# Side-chain swaps in a minibinder against RimM

The target was the ribosome maturation factor RimM from Clostridia, a protein that helps assemble the small ribosomal subunit.

Target sequence: MEDLLVVGQIINTHGLRGEMKVMPLTEDMRRFDYLEYVILKGKKVKVEGVKYFKDKVILKLEGINSIEEAEKLKRTYLEIEREDAIELEEDEYFIVDLVGCTVVDTEGFEYGKIKDVIQTPSNDVYWVQGKKEVLVPVLKDIVLDINMDEKLITIRPSGEWQYED

Starting minibinder, 85 residues: SPFPYPLTIKELIKLMVEALGRGNDDLFYMAKDELKRVLREEGYRFNITFSAEPVGKGNLYNITIIIEERVIEFNLFFDRAKQHQ

Predicted structure:
Amino acid sequence: MEDLLVVGQIINTHGLRGEMKVMPLTEDMRRFDYLEYVILKGKKVKVEGVKYFKDKVILKLEGINSIEEAEKLKRTYLEIEREDAIELEEDEYFIVDLVGCTVVDTEGFEYGKIKDVIQTPSNDVYWVQGKKEVLVPVLKDIVLDINMDEKLITIRPSGEWQYED
Amino acid sequence: SPFPYPLTIKELIKLMVEALGRGNDDLFYMAKDELKRVLREEGYRFNITFSAEPVGKGNLYNITIIIEERVIEFNLFFDRAKQHQ
Repeated sequence: MEDLLVVGQIINTHGLRGEMKVMPLTEDMRRFDYLEYVILKGKKVKVEGVKYFKDKVILKLEGINSIEEAEKLKRTYLEIEREDAIELEEDEYFIVDLVGCTVVDTEGFEYGKIKDVIQTPSNDVYWVQGKKEVLVPVLKDIVLDINMDEKLITIRPSGEWQYED
Repeated sequence: SPFPYPLTIKELIKLMVEALGRGNDDLFYMAKDELKRVLREEGYRFNITFSAEPVGKGNLYNITIIIEERVIEFNLFFDRAKQHQ
């Protein structure tokens, strides 16, 4: 319970049988495909179905079977326990854990702290805020080390970034 | 505004980056133009420079956004095969 993550907000009903339109609050709304349960008003509730329409999720939850029941849930946040988040591969981190990490280069220059992470189909991008704001592509030749114990990320100095094979 | 609801400066900048990562030039220019419109409407002095060039298997993008005293620098590389087709 201490480590709950918000994944969406119910914004409207959908249809007559309890489906709900959800504004996703995750970077990738397709992560809803992996949720067996969500936490709704502090109670763990089984996910019965997930569909997608444009930039929204259409969600069916166990026990919510009518438009009247769904109407009462408008503006309610959906949460999950951190351990129920999607499985991470090696070198993958939750964005909530990366925000606030200090970014330095190998020459000792401090760029600032990560304020946001931007996900793309190609690679992620750290939005680093210091005296200036710098966007850092998350590539293995650029992001050299992530030390979560010290909240410290080490990058290659920007003048040394190379993209050729 | 070509967008269905107002977007903040932060949201428009994120959208520009996401569009480049997907190889969606139309969305990139739409977001950049909307950012300029919002900055003008709110009375900011600003400058946006943008360049793109092919480098190896990807595209290298350099963007500088200056809003009053705030400086945001982008040096972004996206592999062309991984950009949305």

The site lay toward the C-terminal end of the target, on strands spanning K115 to I118, V125 to W127 and E133 to P137, with the Q119 to N123 loop, L139 and the tail from W161 to D165 around them. Every structure and binding effect described here was computed rather than measured.

The binder's first helix lay across target D116, I118, V125 and W127, while its third strand made backbone hydrogen bonds with target E133 and L135. Each mutant carried one swap and was compared with the reference, meaning the best design up to that point.

## R70->T

Against the starting reference, R70->T likely lost on binding. Binder R70, on the third strand, had formed a salt bridge with target E133, although it also sat near the like charge of target K115. With threonine there, the binder could not be placed reliably, so I had no new contacts to read. Presumably the salt bridge was worth more than the repulsion cost, and the arginine stayed.

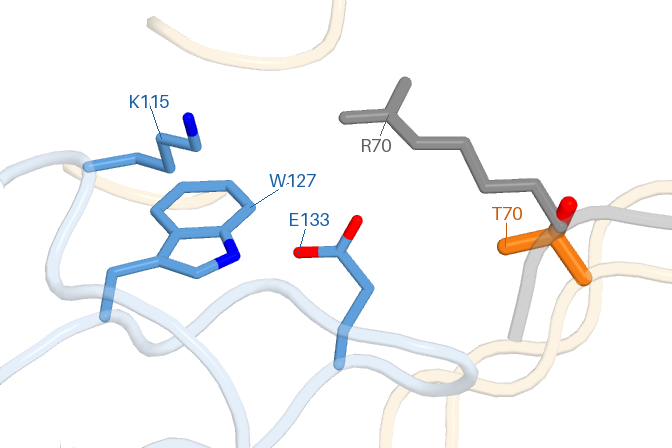
Binder R70->T beside target K115, W127 and E133, with the old side chain in gray, the new one in orange and target residues in blue. Only one of the repeated predictions is pictured each time, with dashes for its possible hydrogen bonds; only those that persist from model to model count as bonds in the text.

## V71->I

The V71->I swap was predicted to be neutral for binding. Binder V71, next along the strand, had leaned on target K132 and made a backbone hydrogen bond with target E133. Isoleucine, also a β-branched residue at home in strands, kept the hydrogen bond but lost the K132 contact. The reference was unchanged.

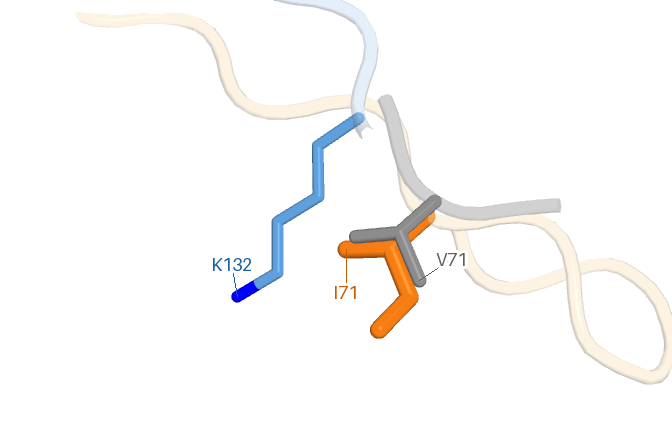
Binder V71->I beside target K132.

## K10->D

Against the target, the K10->D mutant was predicted to perform far better than the reference. On the first helix, binder K10 had rested against target W127 and formed a salt bridge with target D116. Aspartate kept the W127 contact and paired with target K115 instead, while binder K14 still served D116. My reading was that an acid gave a better charge balance in a patch where binder K10, K14 and R70 and target K115 had all been positive.

Elsewhere, binder R70 settled against target E133, binder L76 reached target P137, and binder N75 gained a backbone hydrogen bond to target Y163, although binder K57 left target D165. This mutant became the reference.

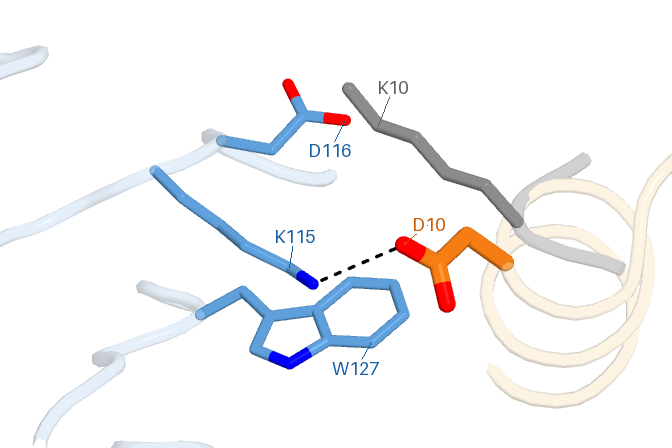
Binder K10->D with target K115, D116 and W127.

## V17->N

The V17->N mutant was computed to be a severely impaired binder. Binder V17, farther along the helix, had nestled against target I118 and V125, and with asparagine no dependable arrangement of the complex emerged. A polar amide on that hydrophobic surface would probably shed water without finding hydrogen-bond partners in return. Valine was retained.

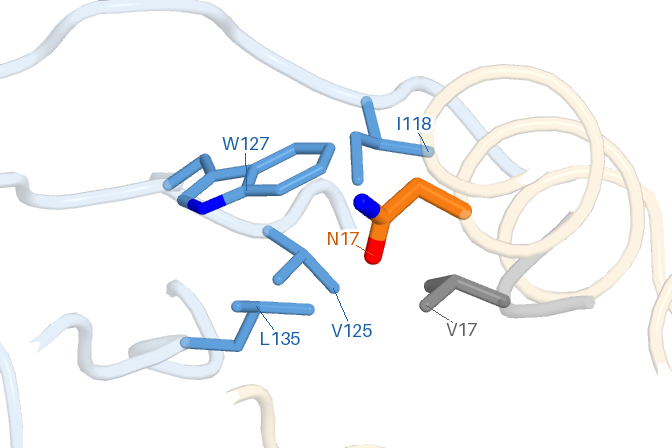
Binder V17->N, laid onto the earlier design's pose, with target I118, V125, W127 and L135.

## V71->I on the D10 background

For V71->I, now in the presence of binder D10, the prediction was essentially unaltered binding. In this reference the valine made only its backbone hydrogen bond to target E133. Isoleucine preserved that and added a contact with target K132. The same swap had earlier removed the K132 contact, also without consequence, which suggested that it mattered little. The swap was not carried forward.

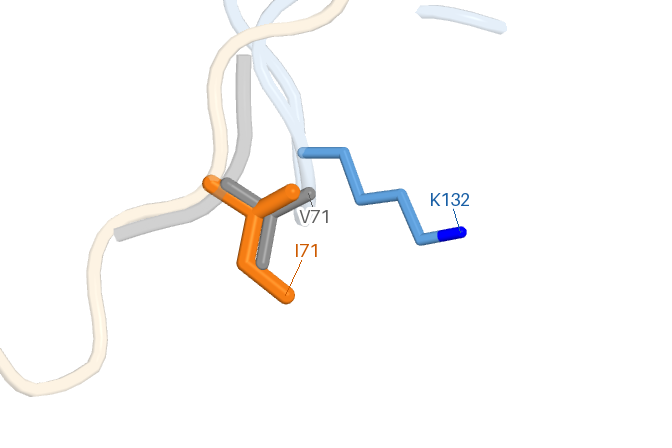
Binder V71->I next to target K132.

## R70->M

Compared with the reference, R70->M likely lost on binding, and by a wide margin. The arginine had both lain against target E133 and paired with its charge, whereas methionine found no lasting partner. Along the strand, binder E73 lost its backbone hydrogen bonds to target E133 and L135, and binder N75 came away from target W161. Since neither threonine nor a long neutral side chain could stand in, I inferred that the charge helped hold the strand in place. R70 remained.

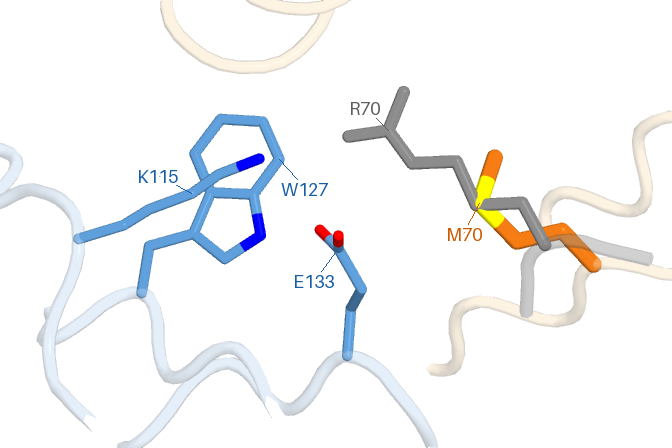
Binder R70->M with target K115, W127 and E133.

## F77->I

The computed verdict on F77->I was neutral for binding. Binder F77, near the far end of the third strand, had touched target L139 and Y163. The smaller isoleucine reached only Y163, and binder N75 lost its hydrogen bonds to that tyrosine. A nonaromatic hydrophobic contact with Y163 was apparently enough to keep pace, but the reference stood.

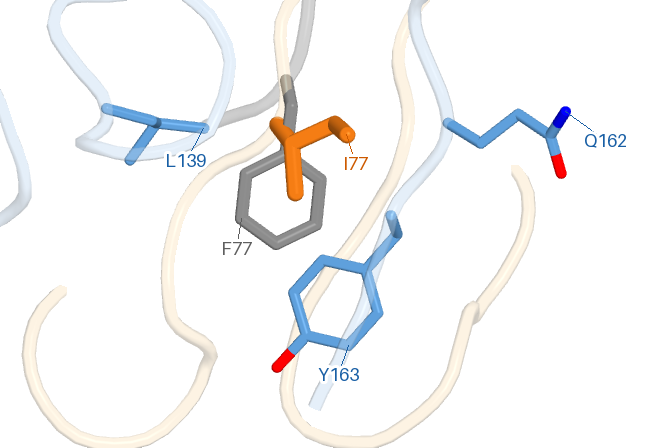
Binder F77->I with target L139, Q162 and Y163.

## K14->W

The K14->W mutant was expected to perform far worse against the target than the reference. From the first helix, binder K14 had stretched over target D116 and I118 and formed a salt bridge with the aspartate. The tryptophan mutant gave no trustworthy binding geometry. Loss of the charge, the bulk of the ring, or both could have been responsible, and this swap could not separate them. Lysine was kept.

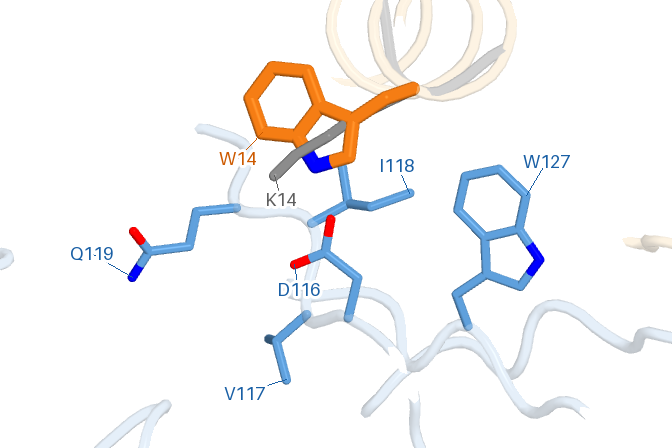
Binder K14->W, laid onto the earlier design's pose, with target D116, V117, I118, Q119 and W127.

## N75->Q

The N75->Q mutant was modelled as an equivalent binder. On the third strand, binder N75 had sat against target W161 and hydrogen bonded to target Y163. The longer glutamine touched both rings and still hydrogen bonded to Y163, though the backbone bond was gone. Its neighbour, binder L76, lost contact with target L135 and P137. These changes either cancelled or counted for little, and asparagine stayed.

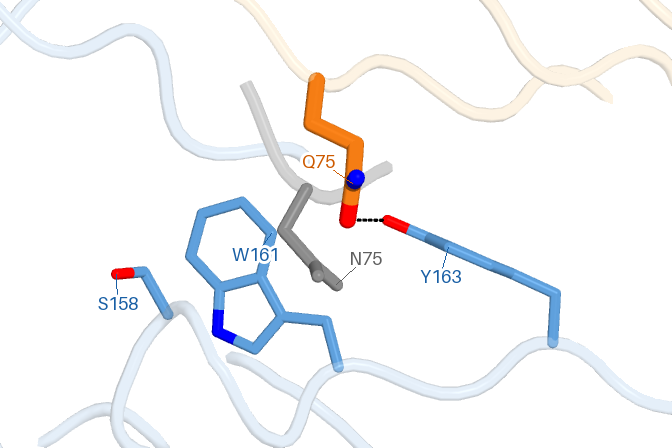
Binder N75->Q with target S158, W161 and Y163.

## E73->V

For E73->V, predicted binding to the target was about unchanged. In this reference, binder E73 engaged target E133 and L135 through backbone hydrogen bonds alone, and valine made the same ones. That fitted a position whose main job was strand pairing, which valine accommodates well. The reference kept its glutamate.

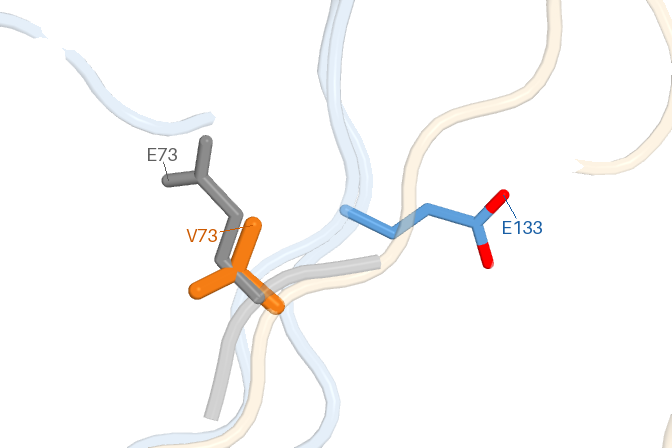
Binder E73->V beside target E133.

## K82->N

Against the reference, K82->N likely tied on binding. Binder K82, in the third helix, had touched target S122, and asparagine did likewise, so neither length nor charge seemed necessary. Binder V17 also picked up a contact with target L135, to no evident benefit. The swap was set aside.

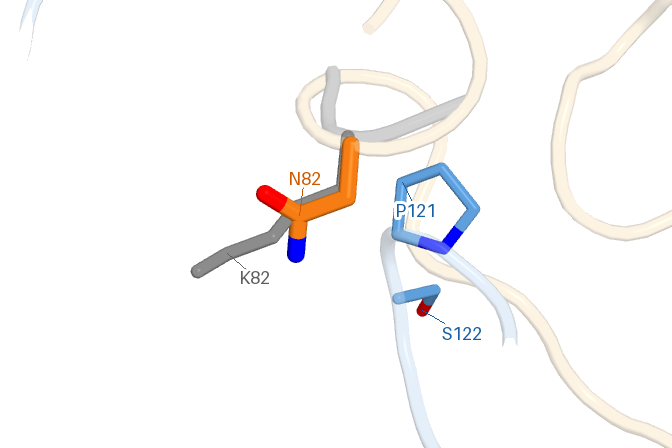
Binder K82->N with target P121 and S122.

## F77->W

The F77->W swap was predicted to stabilize binding. Where phenylalanine had met both target L139 and Y163, tryptophan met only Y163, so the contacts alone did not explain the gain. Isoleucine had kept that same partner and merely tied, which hinted that the broad indole made better use of the tyrosine surface. This mutant, carrying D10 and W77, became the reference.

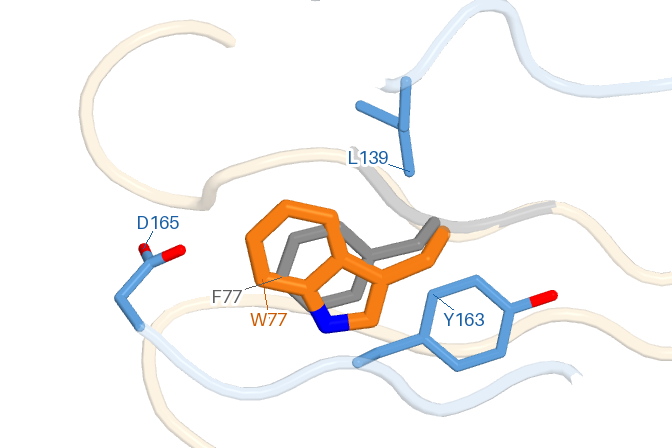
Binder F77->W with target L139, Y163 and D165.

## F74->M

Against the target, the F74->M mutant was computed to outperform the reference. Both the old and new side chains, in the middle of the third strand, lay against target L135. The visible difference was nearby, where binder W77 now reached target L139. Flexible methionine may have let the strand seat more comfortably than a rigid ring allowed. M74 joined D10 and W77 in the new reference.

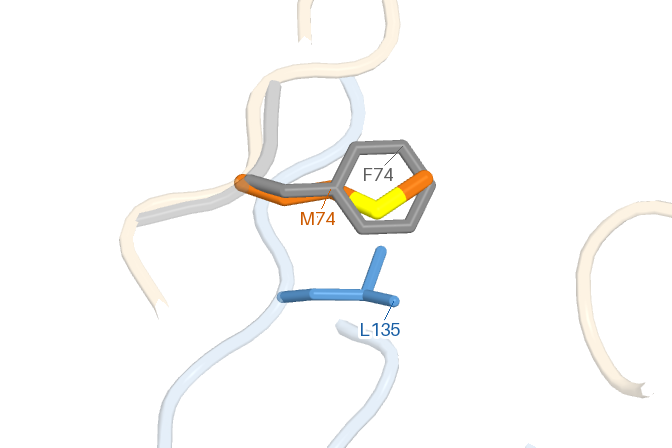
Binder F74->M beside target L135.

## G21->L

The G21->L mutant was predicted to be a much poorer binder. Binder G21, on the first helix, had only grazed target T120, P121 and S122. Leucine pressed against T120 and gained a backbone hydrogen bond to S122, but binder V17 and L76 both lost target V125, and L76 also lost target L135. The added bulk seemed to prop the binder away from the hydrophobic centre of the site. Glycine stayed.

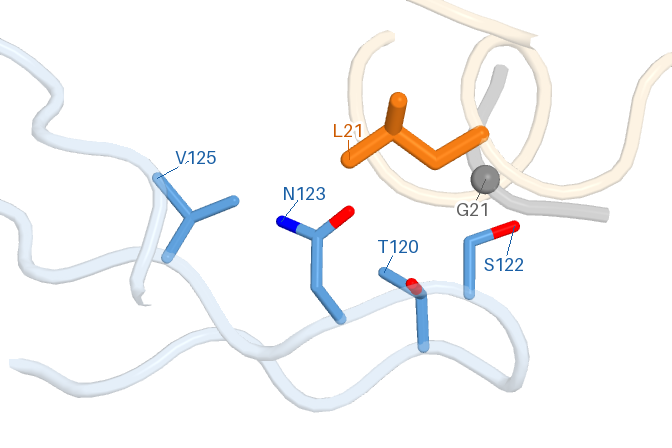
Binder G21->L with target T120, S122, N123 and V125.

## F78->T

For F78->T, the prediction was impaired binding. At the end of the third strand, binder F78 had spread its ring across target T120, S122, N123 and V125, whereas threonine merely brushed S122. Binder V17 also lost target V125, binder L76 lost target L135, and binder N75 gave up a hydrogen bond to target Y163. Threonine was probably too small and polar to fill the space beside the loop, and the phenylalanine was retained.

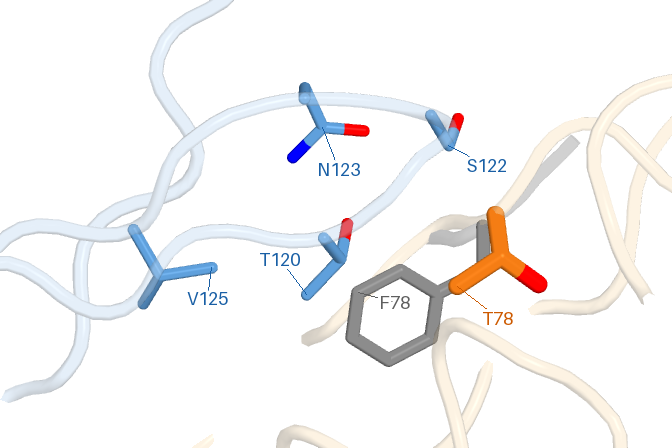
Binder F78->T with target T120, S122, N123 and V125.

## N75->T

Set against the reference, N75->T likely tied on binding. Threonine kept the asparagine's contact with target W161 but dropped its hydrogen bonds to target Y163, and binder L76 slipped off target L135 and P137. All the residues tried here touched W161 and fared alike, so the bonds to Y163 appeared dispensable. The reference was unchanged.

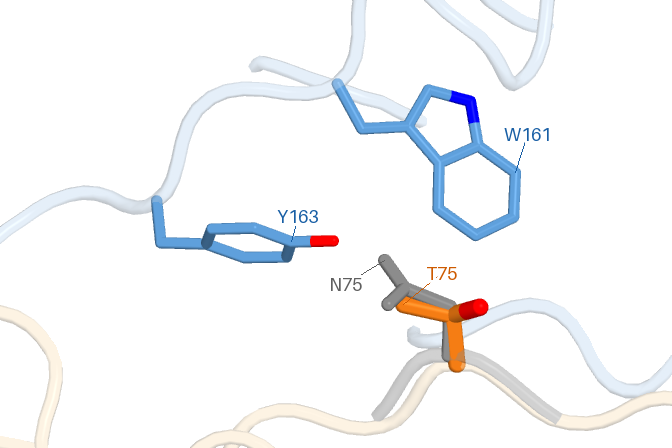
Binder N75->T with target W161 and Y163.

## K10->D/F74->M/F77->W

The best design overall carried K10->D/F74->M/F77->W. It was predicted to bind far better than the start, and its interface was modelled with confidence.

Final sequence: SPFPYPLTIDELIKLMVEALGRGNDDLFYMAKDELKRVLREEGYRFNITFSAEPVGKGNLYNITIIIEERVIEMNLWFDRAKQHQ

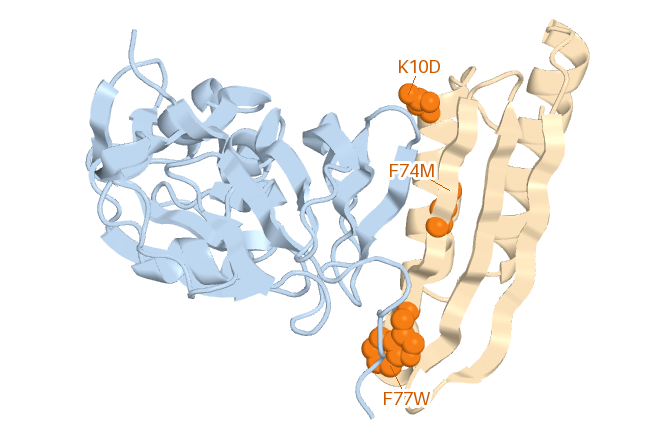
The whole final complex, with the target in pale blue, the binder in pale orange and the side chains from K10->D/F74->M/F77->W as orange spheres.

## What RimM wanted from a binder

The predictions favored a strand paired with the backbone of target E133 and L135, beside a helix covering target I118, V125 and W127. On the binder's helix, that meant an acid at 10 for target K115, lysine at 14 for target D116, a hydrophobic residue such as valine at 17, and glycine at 21, where the target loop came close. On the binder's strand, they favored arginine at 70 for target E133, methionine over phenylalanine at 74 for target L135, tryptophan at 77 for target Y163 and L139, and a large hydrophobic ring at 78 between the target loop and V125.

Binder positions 71, 73, 75 and 82 tolerated the swaps tried. The changes to avoid, by these predictions, were neutral replacements for the charges at 14 and 70, small polar residues at 17 or 78, and bulk at 21, where new local contacts came at the expense of the hydrophobic centre.